The binder covered a mostly helical face of a DNA topoisomerase (ATP-hydrolyzing) from Modestobacter sp. Leaf380, possibly a single domain of the enzyme. This surface mixed greasy leucine, alanine and phenylalanine side chains with charged arginines and aspartates, and had a loop alongside. The binder was a 121-residue nanobody, numbered here sequentially along its chain.

Target sequence: MVFPETEDDRSSTRRRVRQSAPSTMISPMTTPAKTRRRLEQRVYFLSALAQAGDHRAAVLGIVERSADRAAAVTGLRAQFGWEDLQARAVLSQQLEAWAQDRRADVATDLADARAALADLG

Starting nanobody: QVQLVESGGGLVQAGGSLRLSCAASGRTTSINDMGWFRQAPGKEREFVAVVDGFGFLTDYAHSVKGRFTISRDNAKNTVYLQMNSLKPEDTAVYYCAVEVIVRRRLEWDYWGQGTQVTVSS

Every structure and every change in binding described here was computed, and none was measured. Each variant was built on the best design so far, called the baseline, and compared with it.

## W108R

The likely effect of W108R was weaker binding. The binder's Trp108, in CDR3, had only grazed the target's Arg38, and with arginine in its place no reliable pose emerged. Putting a positive charge near another may have been unfavorable, as may losing the aromatic ring. The starting design remained the baseline.

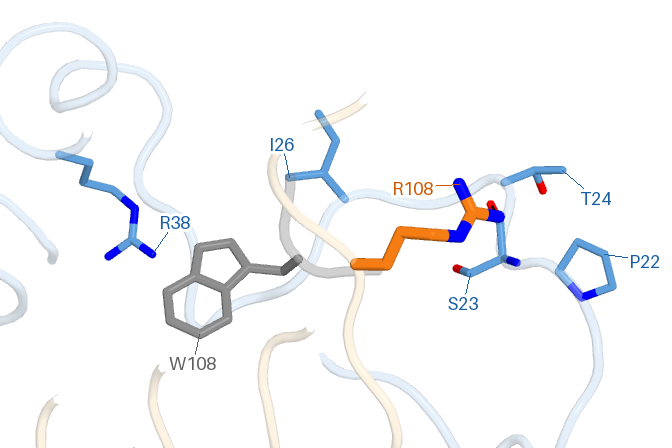
W108R near the target's Ser23, Ile26 and Arg38, with the old side chain gray, the new one orange and target residues blue. Each close-up shows one of several predicted models, with close polar atoms joined by dashes; some don't hold up in repeat predictions, and the text doesn't count them.

## R104K

With R104K, the nanobody was likely on par with the baseline. Arg104 in CDR3 had rested against the target's Ala115, Ala116 and Asp119, forming a salt bridge with the aspartate. In a shifted pose, the shorter lysine kept only the packing on Ala116, so that salt bridge appeared dispensable. Arginine stayed.

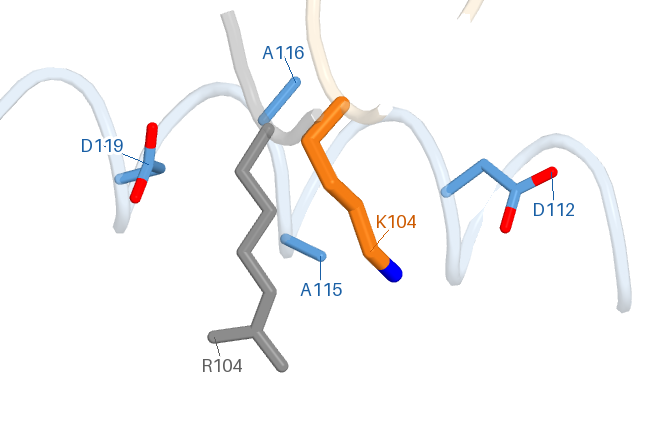
R104K beside the target's Asp112, Ala115, Ala116 and Asp119.

## T28G + T29V

The predicted affinity with T28G + T29V roughly equaled the baseline's. In CDR1, Thr28 had no lasting target contact and Thr29 only brushed the surface, and neither replacement settled against it. As the pose moved, the binder's Ser30 gained a hydrogen bond to the target's Asp109, while the binder's Ile31 lost its backbone hydrogen bond to the target's Arg42. These and other exchanges may have canceled out. The pair was not kept.

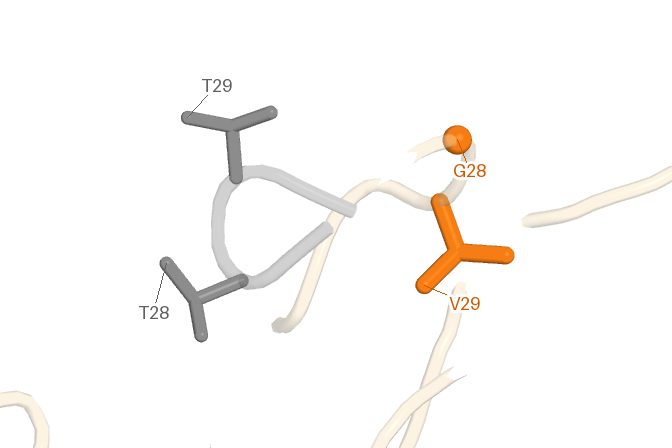
T28G + T29V, with the old binder laid onto the new pose and no target residue close enough to draw.

## F56L + R104G

The computed verdict on F56L + R104G was reduced binding. Phe56 in CDR2 had nestled among the target's Phe45, Leu85, Arg88 and Ala89, while the binder's Arg104 reached the target's Asp119. The variant could not be placed with confidence. Leucine offers less surface than a ring, and glycine removes a side chain while loosening the loop, so either could have been responsible. Both were dropped.

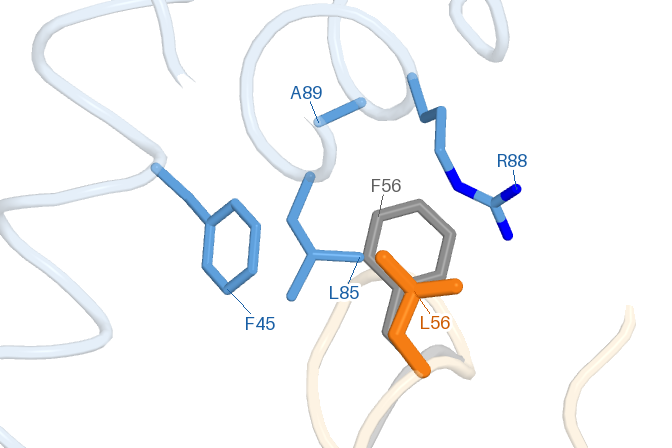
F56L by the target's Phe45, Leu85, Arg88 and Ala89, with the variant laid onto the earlier design's pose.

## L57F

L57F was predicted to improve binding greatly. Leu57 in CDR2 had packed against the target's Leu85, and phenylalanine held that contact while also reaching Gln41. The broader ring plausibly covered more of this helical patch, extending the aromatic group formed by the binder's Phe54 and Phe56.

The pose adjusted too. The binder's Thr29 took up a backbone hydrogen bond to the target's Arg42 as the binder's Asn32 lost its own hydrogen bond there, and the binder's Ile101 reached the target's Ala116. This variant became the baseline.

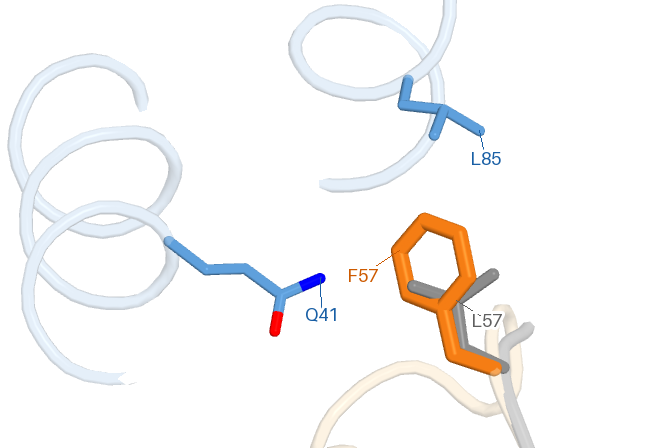
L57F next to the target's Gln41 and Leu85, with the old binder laid onto the new pose.

## W108F

W108F was expected to make binding neither stronger nor weaker. The binder's tryptophan had skimmed the target's Ser27 and Arg38, and phenylalanine skimmed just Ser27. With so little contact at stake, a smaller aromatic ring apparently served equally well. The baseline did not change.

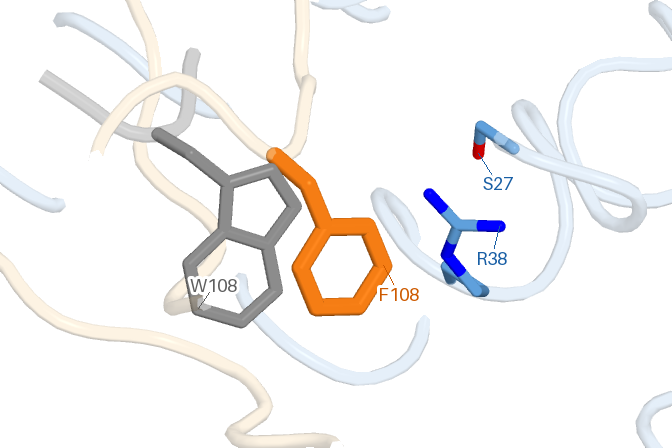
W108F near the target's Ser27 and Arg38.

## I101V

I101V gave a binder likely to match the baseline. Ile101 in CDR3 had lain against the target's Leu39, Asp112, Ala113 and Ala116. Valine, a carbon shorter, retained only Asp112 in a shifted pose. The contacts did not explain why this loss carried no apparent cost, and the mutation was set aside.

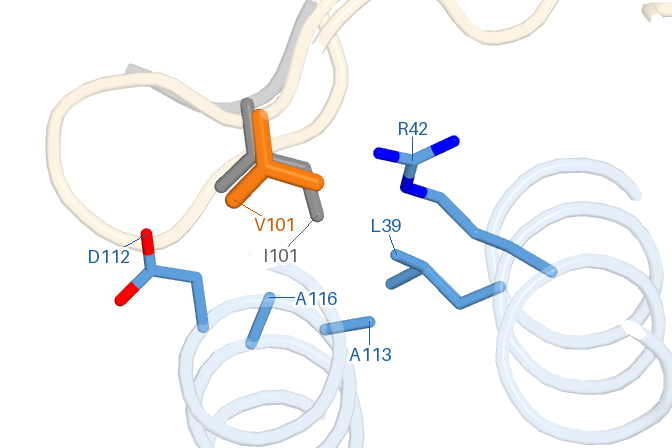
I101V among the target's Leu39, Asp112, Ala113 and Ala116.

## L106F

The modeled affinity with L106F trailed the baseline's by a wide margin. Leu106 in CDR3 had fitted against the target's Arg38 and Leu39. Phenylalanine instead met Lys34, Leu39 and Arg42, and the nanobody adopted a different pose. The ring was probably the wrong shape to sit against this helix without displacing the binder. Leucine was retained.

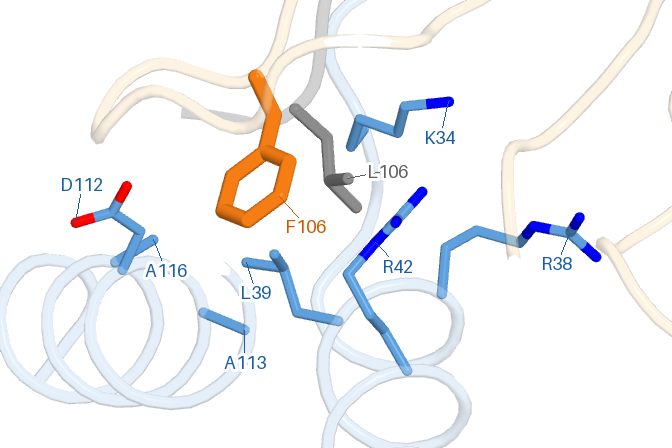
L106F beside the target's Lys34, Arg38, Leu39 and Arg42.

## I31T + W108F

For I31T + W108F, the predicted verdict was improved binding. Ile31 in CDR1 had made a backbone hydrogen bond to the target's Arg42, whereas the smaller, more polar threonine only lightly touched Arg42, Leu46, Leu49 and Asp109. At binder position 108, tryptophan's glancing contacts gave way to phenylalanine packing on the target's Met25.

In the shifted pose, the binder's Phe47 packed on the target's Met29 and the binder's Asp59 paired with the target's Lys34, while the binder's Arg27 lost its salt bridge to the target's Asp109. Since W108F alone had been neutral, I31T seemed to matter, but whether it needed its partner went untested. Both entered the baseline.

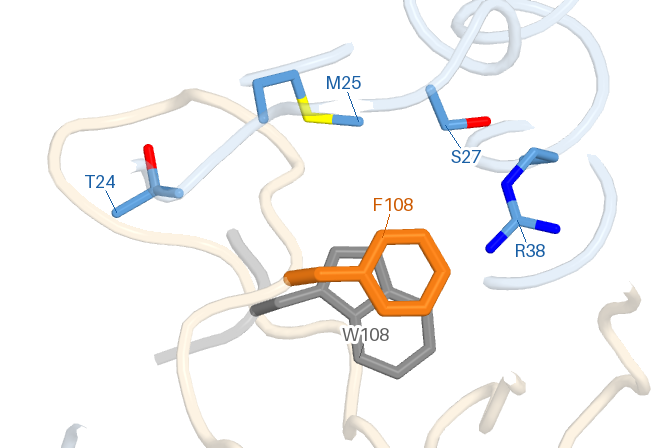
W108F, from the I31T + W108F variant, near the target's Thr24, Met25, Ser27 and Arg38.

## F54Y

F54Y weakened the predicted binding. Phe54 in CDR2 had packed on the target's Phe45, Leu49 and Ala89, and tyrosine touched the same residues in a shifted pose, so the contacts alone gave no explanation. One possibility was that the added hydroxyl paid a price for leaving water to enter a greasy patch. Phenylalanine stayed.

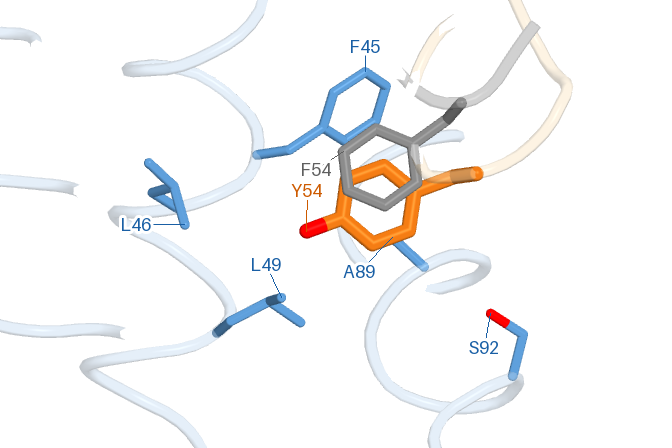
F54Y against the target's Phe45, Leu49 and Ala89.

## Y110F

Y110F most likely left binding strength where it was. Tyr110 in CDR3 had only brushed the target's Arg18, and phenylalanine found no consistent contact. The hydroxyl seemed to contribute little at this edge of the interface, and the mutation was not adopted.

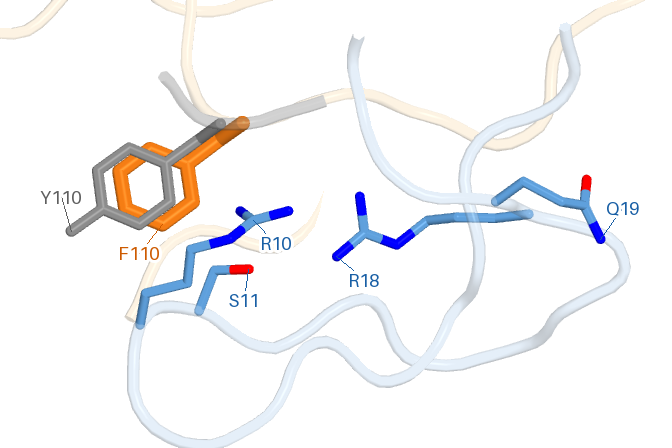
Y110F near the target's Arg10, Ser11, Arg18 and Gln19.

## L106I

L106I made for a binder that was likely poorer than the baseline. The binder's isoleucine still packed on the target's Leu39 but lost leucine's contact with Arg38. The two side chains are the same size, but isoleucine branches closer to the backbone. Together with L106F, this suggested a site that selected for leucine's shape, beyond simple greasiness. The baseline stood.

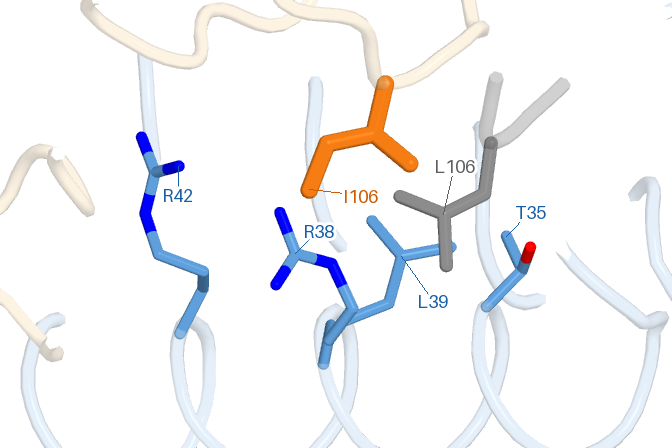
L106I beside the target's Thr35, Arg38, Leu39 and Arg42.

## V50D

The computed affinity with V50D was about equal to the baseline's. Val50 in CDR2 had packed on the target's Arg38, and aspartate formed a salt bridge with it instead. The new attraction may have been offset by the lost packing and the cost of stripping water from a charge. Valine was kept.

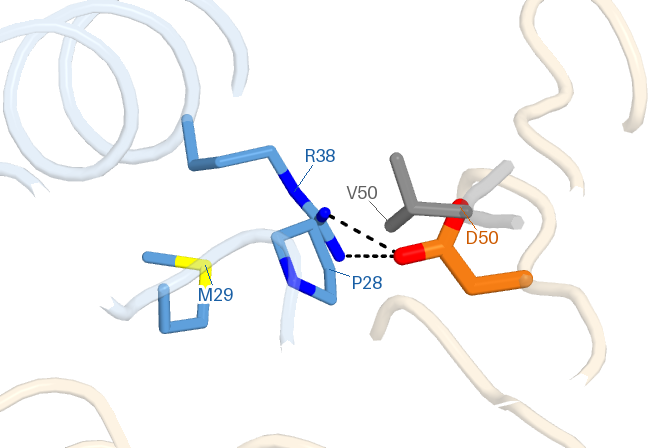
V50D near the target's Pro28, Met29 and Arg38.

## F108L

The predicted verdict on F108L was reduced binding. The binder's Phe108 had packed on the target's Met25, while leucine merely grazed Ile26 and Ser27. With tryptophan and phenylalanine both tolerated, and arginine and leucine both faring worse, this position seemed to favor an aromatic ring. The mutation was discarded.

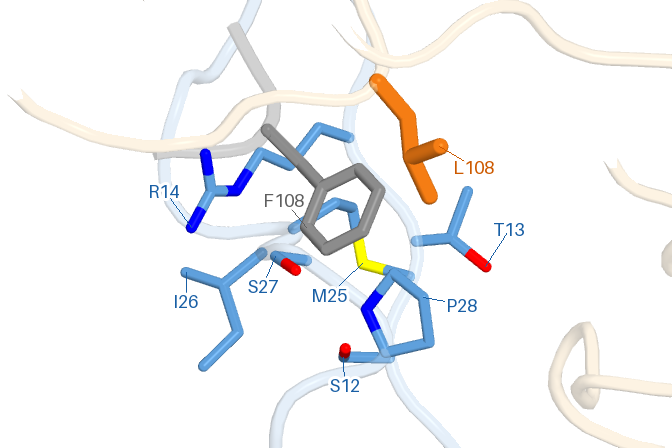
F108L near the target's Met25, Ile26 and Ser27.

## I101V, revisited

On the baseline that now carried I31T + W108F, I101V was predicted to improve binding. The binder's valine gave up isoleucine's contacts with the target's Leu39 and Ala113, but this time held Ala116 as well as Asp112. The binder's Glu99 also gained packing on the target's Arg38, while the binder's Asp33 lost its salt bridge to that residue. The smaller side chain may have let CDR3 settle better in this setting, though the contacts did not establish that. The mutation was carried forward.

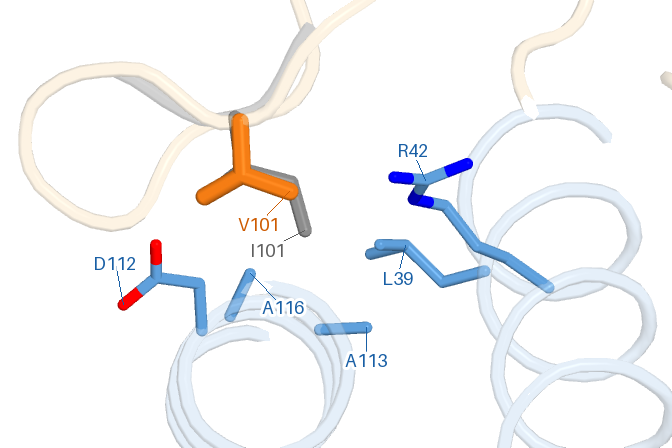
I101V among the target's Leu39, Arg42, Asp112 and Ala116.

## What the target wanted

The best design combined I31T + L57F + I101V + W108F. Its modeled interface was confident, and it was predicted to bind far better than the starting nanobody.

Final nanobody: QVQLVESGGGLVQAGGSLRLSCAASGRTTSTNDMGWFRQAPGKEREFVAVVDGFGFFTDYAHSVKGRFTISRDNAKNTVYLQMNSLKPEDTAVYYCAVEVVVRRRLEFDYWGQGTQVTVSS

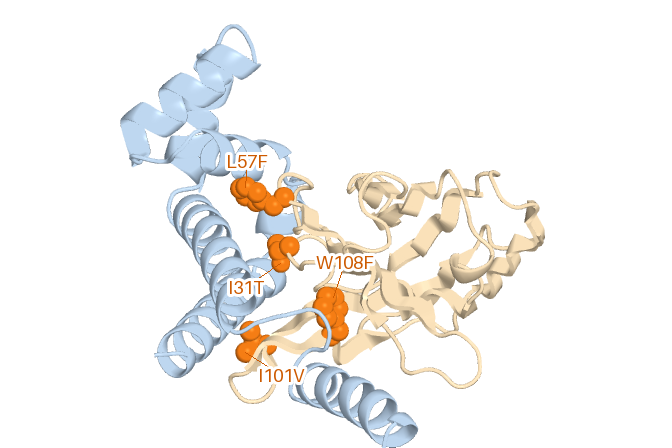
The whole final complex, with the target pale blue, the binder pale orange and the side chains that differ from the start as orange spheres.

The predictions favored a group of phenylalanines at binder positions 54, 56 and 57, covering the target's Gln41, Phe45, Leu49, Leu85, Arg88 and Ala89. Position 57 gave the largest single gain, while the case for 56 rested on its contacts and a double mutation.

In CDR3, they favored leucine at 106 against the target's Thr35, Arg38 and Leu39, and an aromatic ring at 108, which in the final model lay on the target's Met29. Valine at 101, against the target's Asp112 and Ala116, helped only once Thr31 and Phe108 were present in the binder. That threonine ended up packing on the target's Leu46, with a backbone hydrogen bond to Arg42.

Salt bridges linked the binder's Arg27, Asp59, Glu99 and Arg104 to the target's Asp101 and Asp105, Lys34, Arg38 and Asp119, respectively. Yet adding a bridge at binder position 50 or losing the one at 104 made little predicted difference. The models mainly rewarded well-fitted nonpolar side chains, and argued against tyrosine at 54, phenylalanine or isoleucine at 106, arginine or leucine at 108, and trimming 56 and 104 together.